# Designing a minibinder against a PqqD family protein

A phenylalanine on one of the target's β-strands lay beneath side chains from two of the starting binder's helices. The target was a PqqD family protein from Planctomycetota, possibly a single domain of it, and the binder was a miniprotein of 69 residues. All structures here were computer models, and the effects on binding were predicted from them rather than measured.

Target sequence: MSNKQCAFVKRGKNTCRNPAIEGFDFCKSHIDQIDSVLRYKVPDHVRLESSSNELGFIFDANLGHVYYLNTPGTYIFSLMKENKPLPEIVRMVSKRYRVDSTKVLSDFRDFYNNLVDLGLIAKHEAS

Starting binder: MRLDYKKKPKENADYDDIKSIYENLIKIYKENGKDDKAEKLEKILEEIKKDKGSTNFEKYFDKMLKIIQ

Co-folded model of the target and the binder:
């Protein structure tokens, strides 16, 4: 658990006193607020080719780069391409791999940041 | 849980890299029932094997990406 207070805001007011999950601005009760902060889009030129269980490749058609993914990365990226809400991604991944949801959130945030840095996802600006 | 990736830029790929990518992608397409794409890639893979002595394999990445579309 982080020492930070949960940043949940309703109608412009911070109403949550719970500690935030480490690496995030929200507590477990407001995990859906993490979804609004980690907005993204997988560009059309970024393709995922995978089998159902083991092989996953991301192709960047603009740069001609190939990225090999391990099995959990392939699963998470497929859910991102389907635009699954972050709380649903966390729940599905936690169940599938029997990993605590706080750890899944931390791993997802790291993966998200790497994907942004590589140009494989675009941060979706609020408008 | 570990989320890992390995980047392979087309301009730095050697024969073993492009051959491995083609072989894995063919396997994926066959497993997903996309036999037409797998067959197109198999034909290009035979070209790649004949071009093993090349110092540049970027054109085969470009051909692969057209098939993926």

The binder's first and third helices rested on the target's sheet around that phenylalanine, F59. A binder strand paired with the target's strand from H65 to Y68, and the binder's N-terminal loop reached the target helices bearing P72 and F111. In each round, a script made replacements in the incumbent, the best design up to that point.

## Round 1

The binder received L to F at position 25 and F to L at position 61. L25, in the first helix, had packed against target E49 and F59, while F61, in the third, had touched target V66.

As far as binding the target went, the pair was predicted to be highly detrimental. The variant could not be placed with confidence, so its contacts were unknown. Exchanging large and small hydrophobic side chains may have spoiled the fit against the sheet, but neither replacement could be blamed individually.

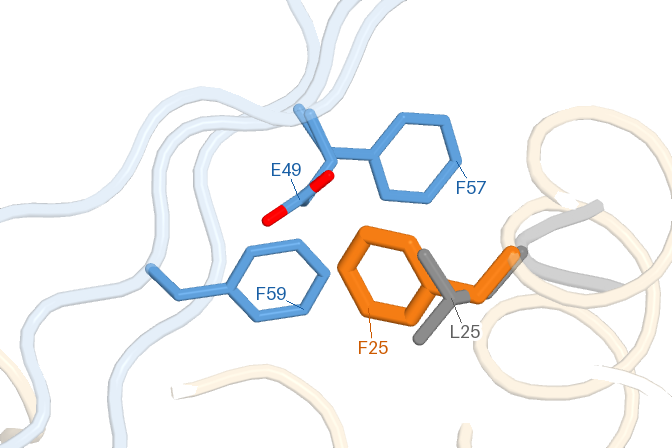
L to F at position 25, overlaid on the earlier pose near target E49, F57 and F59, with the old side chain gray, the new one orange and target residues blue. Each close-up shows one of several predicted models, with close polar atoms joined by dashes; only those that persist from model to model count as bonds in the text.

## Round 2

Two replacements fell in the third helix, M to Q at position 64 and I to A at position 68. Both original residues had touched target F59, and I68 had also reached R47 and E49.

According to the structural model, these changes decreased binding to the target. No reliable pose emerged. Glutamine is polar and alanine is short, so together they probably provided less hydrophobic cover for the target's aromatic ring.

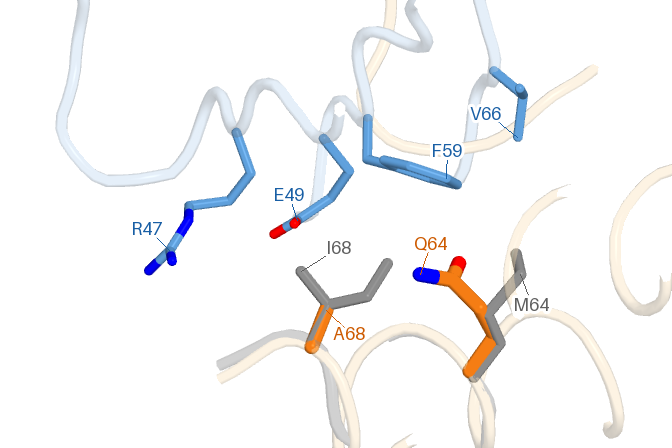
M to Q at position 64 and I to A at position 68, overlaid on the earlier pose near target R47, E49, F59 and V66.

## Round 3

The sole replacement was M to F at position 64, where methionine had rested on target F59.

Regarding the target, this variant was predicted to be a much worse binder than the incumbent, and its placement was uncertain. Hydrophobicity alone was evidently insufficient. A flexible methionine may have fitted a space that could not take a rigid ring.

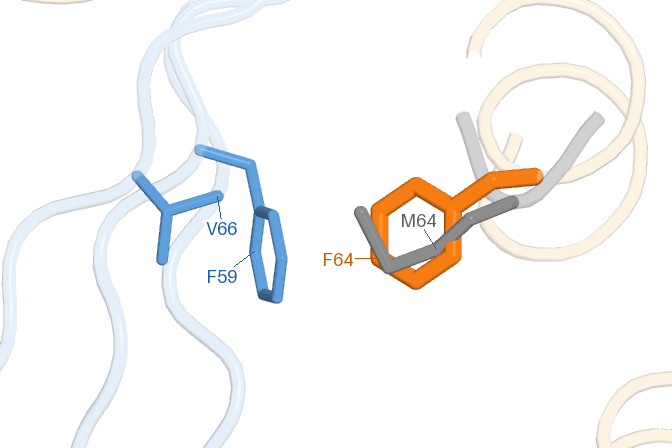
M to F at position 64, overlaid on the earlier pose beside target F59 and V66.

## Round 4

This round combined L to F at position 3 with N to K at position 32. L3, in the N-terminal loop, had contacted target P72, I76, D107 and F111. N32, in the first helix, had hydrogen-bonded to the backbone of target S50.

With these replacements, predicted binding came out stronger, and the variant became the incumbent. F3 kept the leucine's contacts and added target G73, V93 and F108, while K32 formed a salt bridge with target E49. Fuller packing between the target's helices and charge pairing were both plausible causes, which this round could not separate.

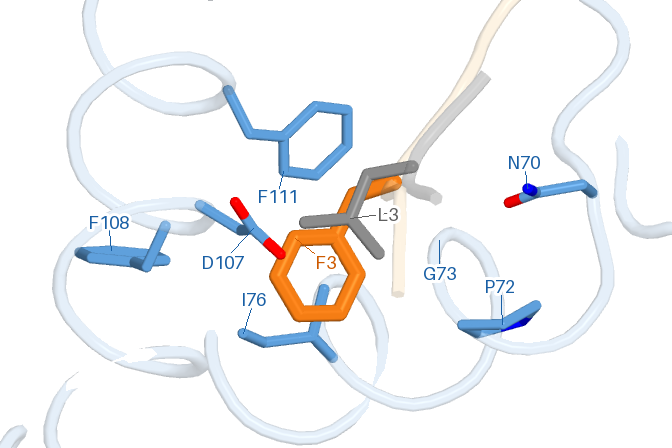
L to F at position 3 among target P72, G73, I76, D107, F108 and F111.

## Round 5

The replacements were R to I at position 2, D to Y at position 4, K to W at position 6 and K to H at position 7. The backbones of R2 and D4 had hydrogen-bonded to target N70. K6 had paired with the backbone of target Y68, and K7 had lain against H65 and Y67.

Here the changes lowered predicted binding sharply. W6 kept the backbone pairing and H7 still touched Y67, but I2 and Y4 only grazed the target, and F3 lost target V93 and F108. The missing bonds to N70 suggested that the loop had loosened.

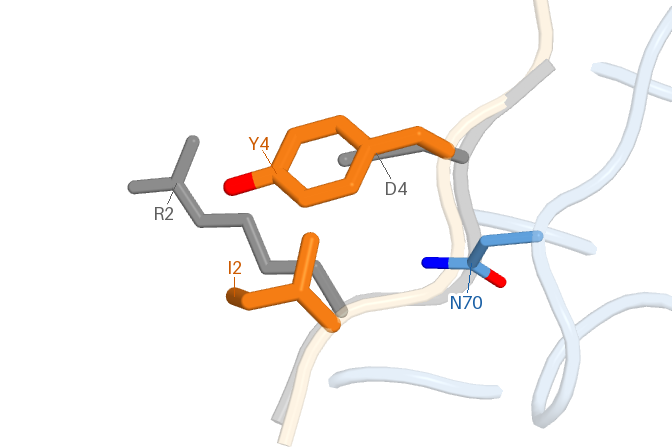
R to I at position 2 and D to Y at position 4 beside target N70.

## Round 6

The binder received K to S at position 8 and L to Y at position 25. K8 had paired with the backbone of target V66 and leaned on Y68, while L25 had contacted target E49 and F59.

For binding to the target, the combination was computed to be very detrimental, and it gave no dependable pose. As in round 1, a ring at position 25 accompanied a large loss. Crowding was a reasonable inference, although a second replacement clouded the comparison each time.

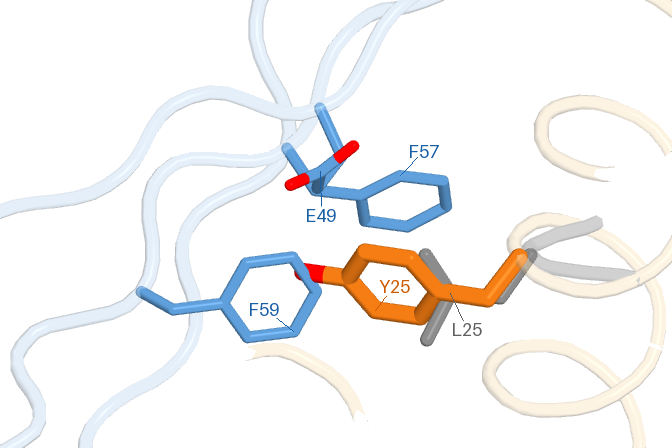
L to Y at position 25, overlaid on the earlier pose near target E49, F57 and F59.

## Round 7

The replacement was K to L at position 7, where the strand's lysine had packed against target H65 and Y67.

According to the model, this left binding essentially unaffected, and the incumbent stayed. Leucine touched the same residues, suggesting that the contact relied on the lysine's hydrocarbon stem more than its charge.

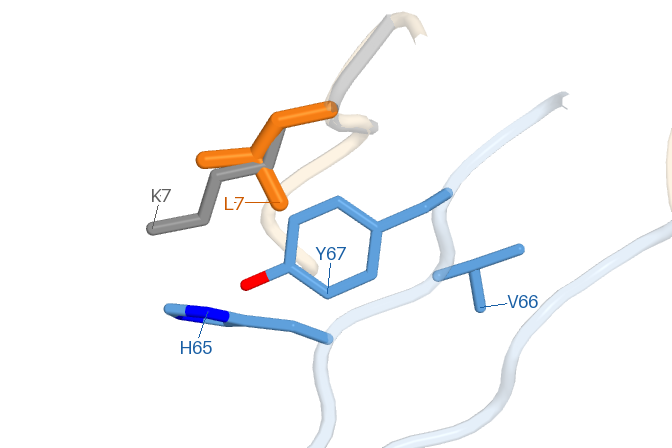
K to L at position 7 beside target H65, V66 and Y67.

## Round 8

At the binder's C-terminus, the replacement was Q to T at position 69. The glutamine had only brushed target R47.

The variant was predicted to be about as good a binder as the incumbent and was not kept. Threonine grazed target R47 and A61, apparently too lightly to matter.

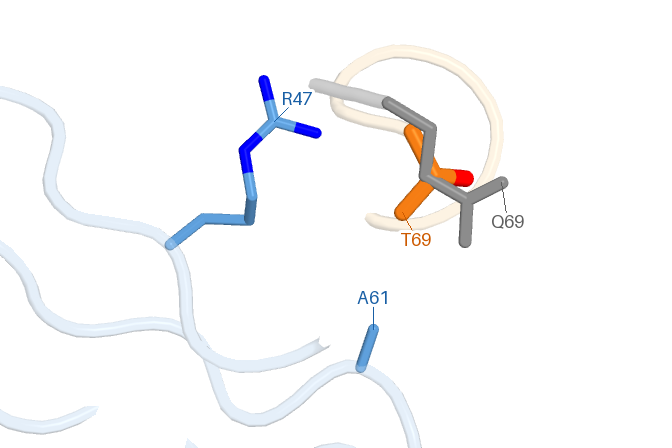
Q to T at position 69 near target R47 and A61.

## Round 9

The replacement F to L at position 3 restored the starting residue while retaining K32. The phenylalanine had lain among target P72, G73, I76, V93, D107, F108 and F111.

With leucine, modelled binding came out weaker than for the incumbent. The contacts with G73, V93 and F108 disappeared. This reversal isolated a contribution from F3, whose larger ring probably filled the pocket more completely.

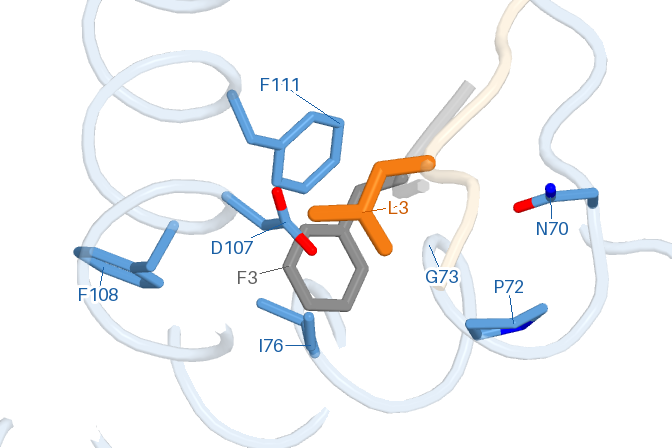
F to L at position 3 among target P72, G73, I76, D107, F108 and F111.

## Round 10

This round combined I to R at position 21, L to M at position 25, I to T at position 28 and F to Q at position 61. On the target, I21 had touched F57 and Y68, L25 had touched E49 and F59, I28 had touched S50 and F57, and F61 had touched V66.

Here expected binding fell steeply, and the variant had no trustworthy pose. Most of these replacements put polar groups on a hydrophobic face, which may have disrupted the interface, the binder's own packing, or both.

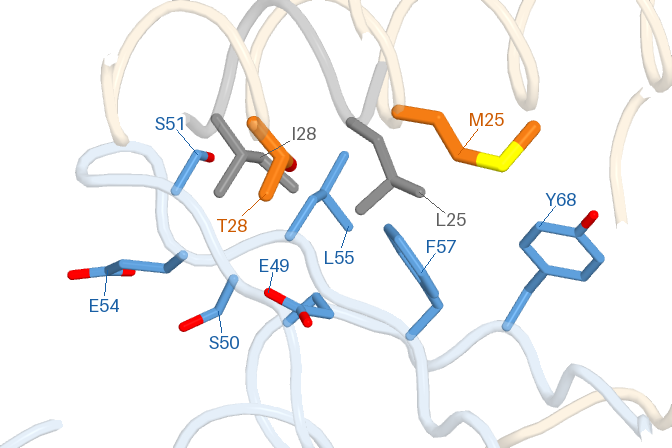
I to T at position 28 and L to M at position 25 near target E49, S50, S51, L55 and F57.

## Round 11

The replacement was P to S at position 9, at the end of the binder's strand. In the incumbent, the proline had made no consistent contact with the target.

As far as binding went, serine was predicted to be beneficial, and it was carried forward. S9 only skimmed target G64 and H65, but neighbouring K10 gained a backbone hydrogen bond with G64. Binder Y5 also gained target Y67 and I21 gained F59, although K8 and L65 lost some packing. Removing proline's backbone constraint probably let the strand pair further along the target.

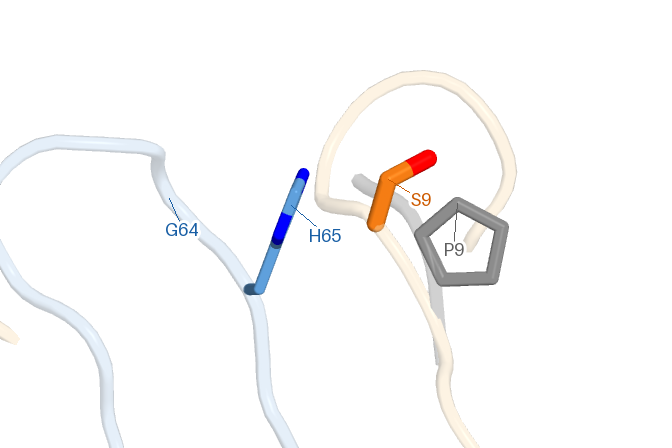
P to S at position 9 beside target G64 and H65.

## Round 12

The replacement was M to Q at position 1. The methionine had touched target P72, Y97 and V99, and its backbone had hydrogen-bonded to D107.

In the structural model, binding was about unchanged, so the incumbent remained. Q1 gave up those contacts and barely reached target N70, while binder R2 gained a salt bridge with D107. That may have compensated, or the terminal contacts may have been worth little.

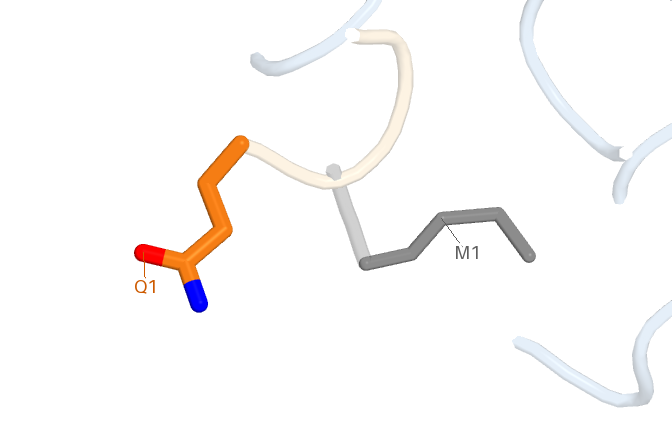
M to Q at position 1, with the old binder overlaid on the new pose and no target residue near enough to draw.

## Round 13

The binder received F to G at position 3 and Q to E at position 69. F3 had occupied the pocket between the target's helices, whereas Q69 had grazed target R47.

This variant was predicted to be a worse binder than the incumbent. G3 hardly touched the pocket, and E69 remained in marginal contact with R47. Binder R2 formed salt bridges with target D107 and D110, but in light of round 9, these probably failed to make up for the missing ring.

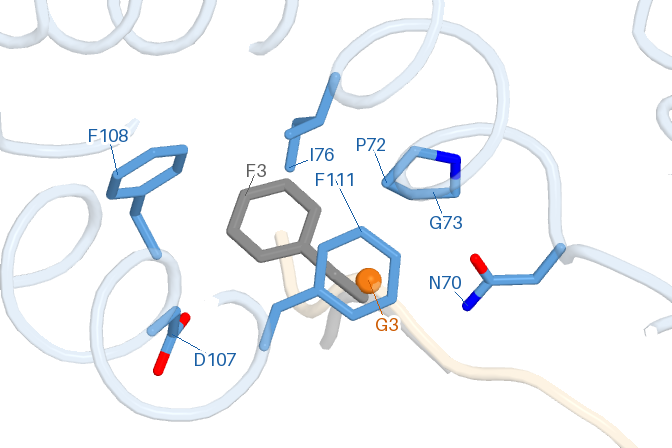
F to G at position 3 among target P72, G73, I76, D107, F108 and F111.

## Round 14

The replacement was D to T at position 14, a loop residue with no lasting target contact.

With threonine, computed binding came out about equal to that of the incumbent, which was retained. T14 also stayed clear of the target, consistent with a position outside the interface.

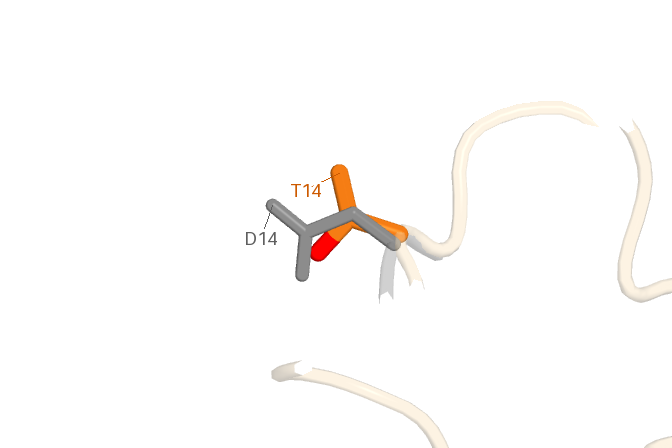
D to T at position 14, with no target residue near enough to draw.

## Round 15

The replacements were D to T at position 4, K to S at position 10, Y to H at position 29 and E to N at position 31. D4 and K10 had made backbone hydrogen bonds with target N70 and G64, respectively. In the first helix, Y29 had packed on and hydrogen-bonded to target E49, and E31 had touched target S51 and bonded to S52.

Here the changes lowered predicted binding. T4 and S10 kept the backbone bonds and added side-chain ones. However, H29 retained only the hydrogen bond to E49, N31 lost the bonds to S52, and binder N24 and I28 left target L55. Losses along the helix may have outweighed the new bonds.

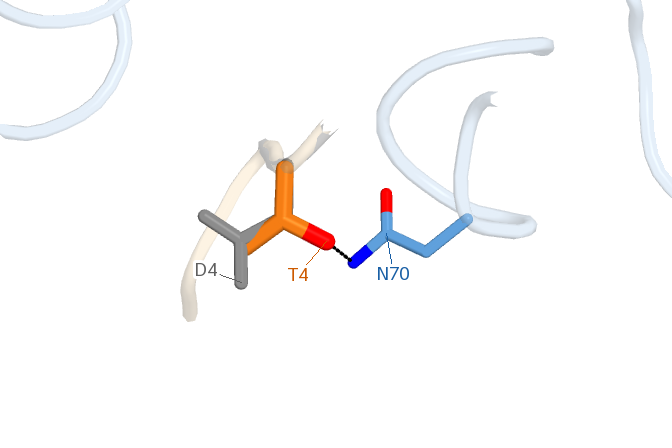
D to T at position 4 beside target N70.

## Round 16

This round combined R to V at position 2, Y to F at position 5, K to I at position 7 and K to E at position 8. R2 and K8 had bonded through their backbones to target N70 and V66, respectively. Y5 had contacted target Y67, N114 and L118, and K7 had contacted H65 and Y67.

For target binding, the set was predicted to be strongly detrimental. Yet the backbone bonds survived, F5 added target L69 and F111, I7 traded H65 for L118, and E8 gained Y68. The contacts did not explain so large a loss.

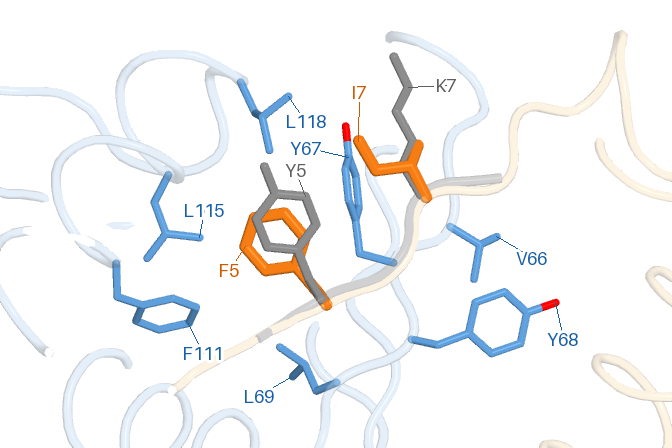
Y to F at position 5 and K to I at position 7 near target Y67, L69, F111, L115 and L118.

## Round 17

The replacements were M to Q at position 1, D to I at position 4, Y to K at position 29 and L to M at position 65. M1 had contacted target P72, Y97, V99 and D107, and D4 had bonded to N70. Y29 had engaged target E49, and L65 had rested on F59 and A61.

According to the structural model, the combination increased binding, and it became the incumbent. Q1 touched D107, K29 formed a salt bridge with E49, and M65 kept the leucine's partners. I4 packed against target Y67 and F111, while F3 took over the backbone pairing with N70 and Y5 paired with Y68. F3 no longer reached V93 or F108.

The N-terminal segment appeared to have shifted, seating isoleucine on an aromatic patch. No replacement could be credited alone, although Q1 had been neutral in round 12.

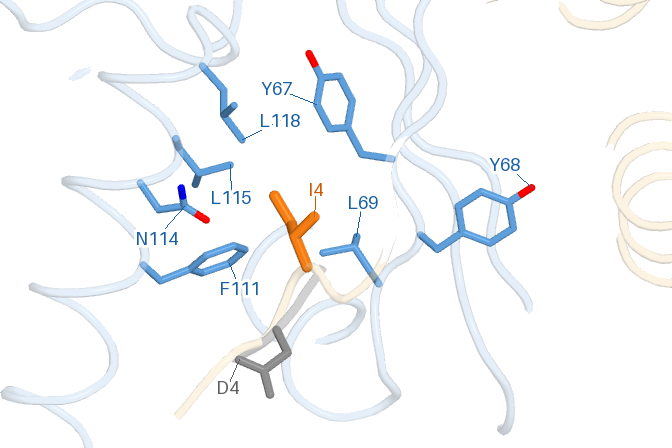
D to I at position 4 near target Y67, L69, F111, L115 and L118.

## What the target wants from a binder

The design from round 17 was the best overall. It carried Q1, F3, I4, S9, K29, K32 and M65, and was predicted to bind far better than the starting design, with a confidently modelled interface.

Final binder: QRFIYKKKSKENADYDDIKSIYENLIKIKKEKGKDDKAEKLEKILEEIKKDKGSTNFEKYFDKMMKIIQ

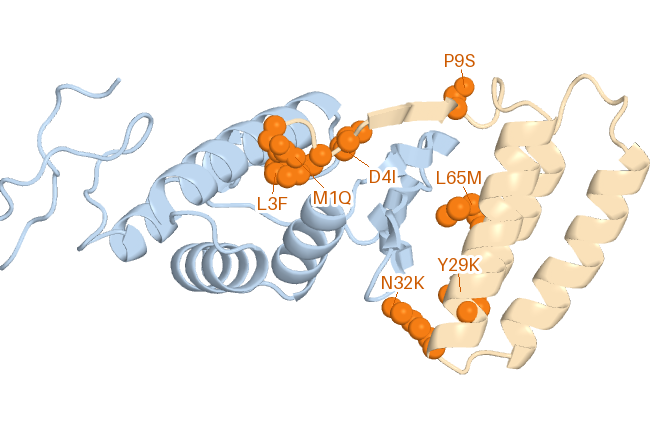
The final complex, with the target pale blue, the binder pale orange and side chains that differ from the start as orange spheres.

The predictions favored phenylalanine over leucine or glycine at binder position 3, in the pocket lined by target P72, I76 and F111. They also favored backbone pairing along the target from G64 to N70, with serine preferred to proline at position 9. Isoleucine at position 4, against target Y67 and F111, and lysine at position 29, opposite E49, belonged to the best design but were never tested alone.

On the sheet around target F57 and F59, the predictions favored a hydrophobic face formed by binder I21, L25, I28, F61, M64, M65 and I68. The clearest thing to avoid there was phenylalanine at position 64. Combinations that put a ring at position 25, made this face more polar, or replaced several residues at once between positions 2 and 8 also fared poorly. Binder positions 1, 7, 14 and 69 each tolerated a single replacement with little predicted effect.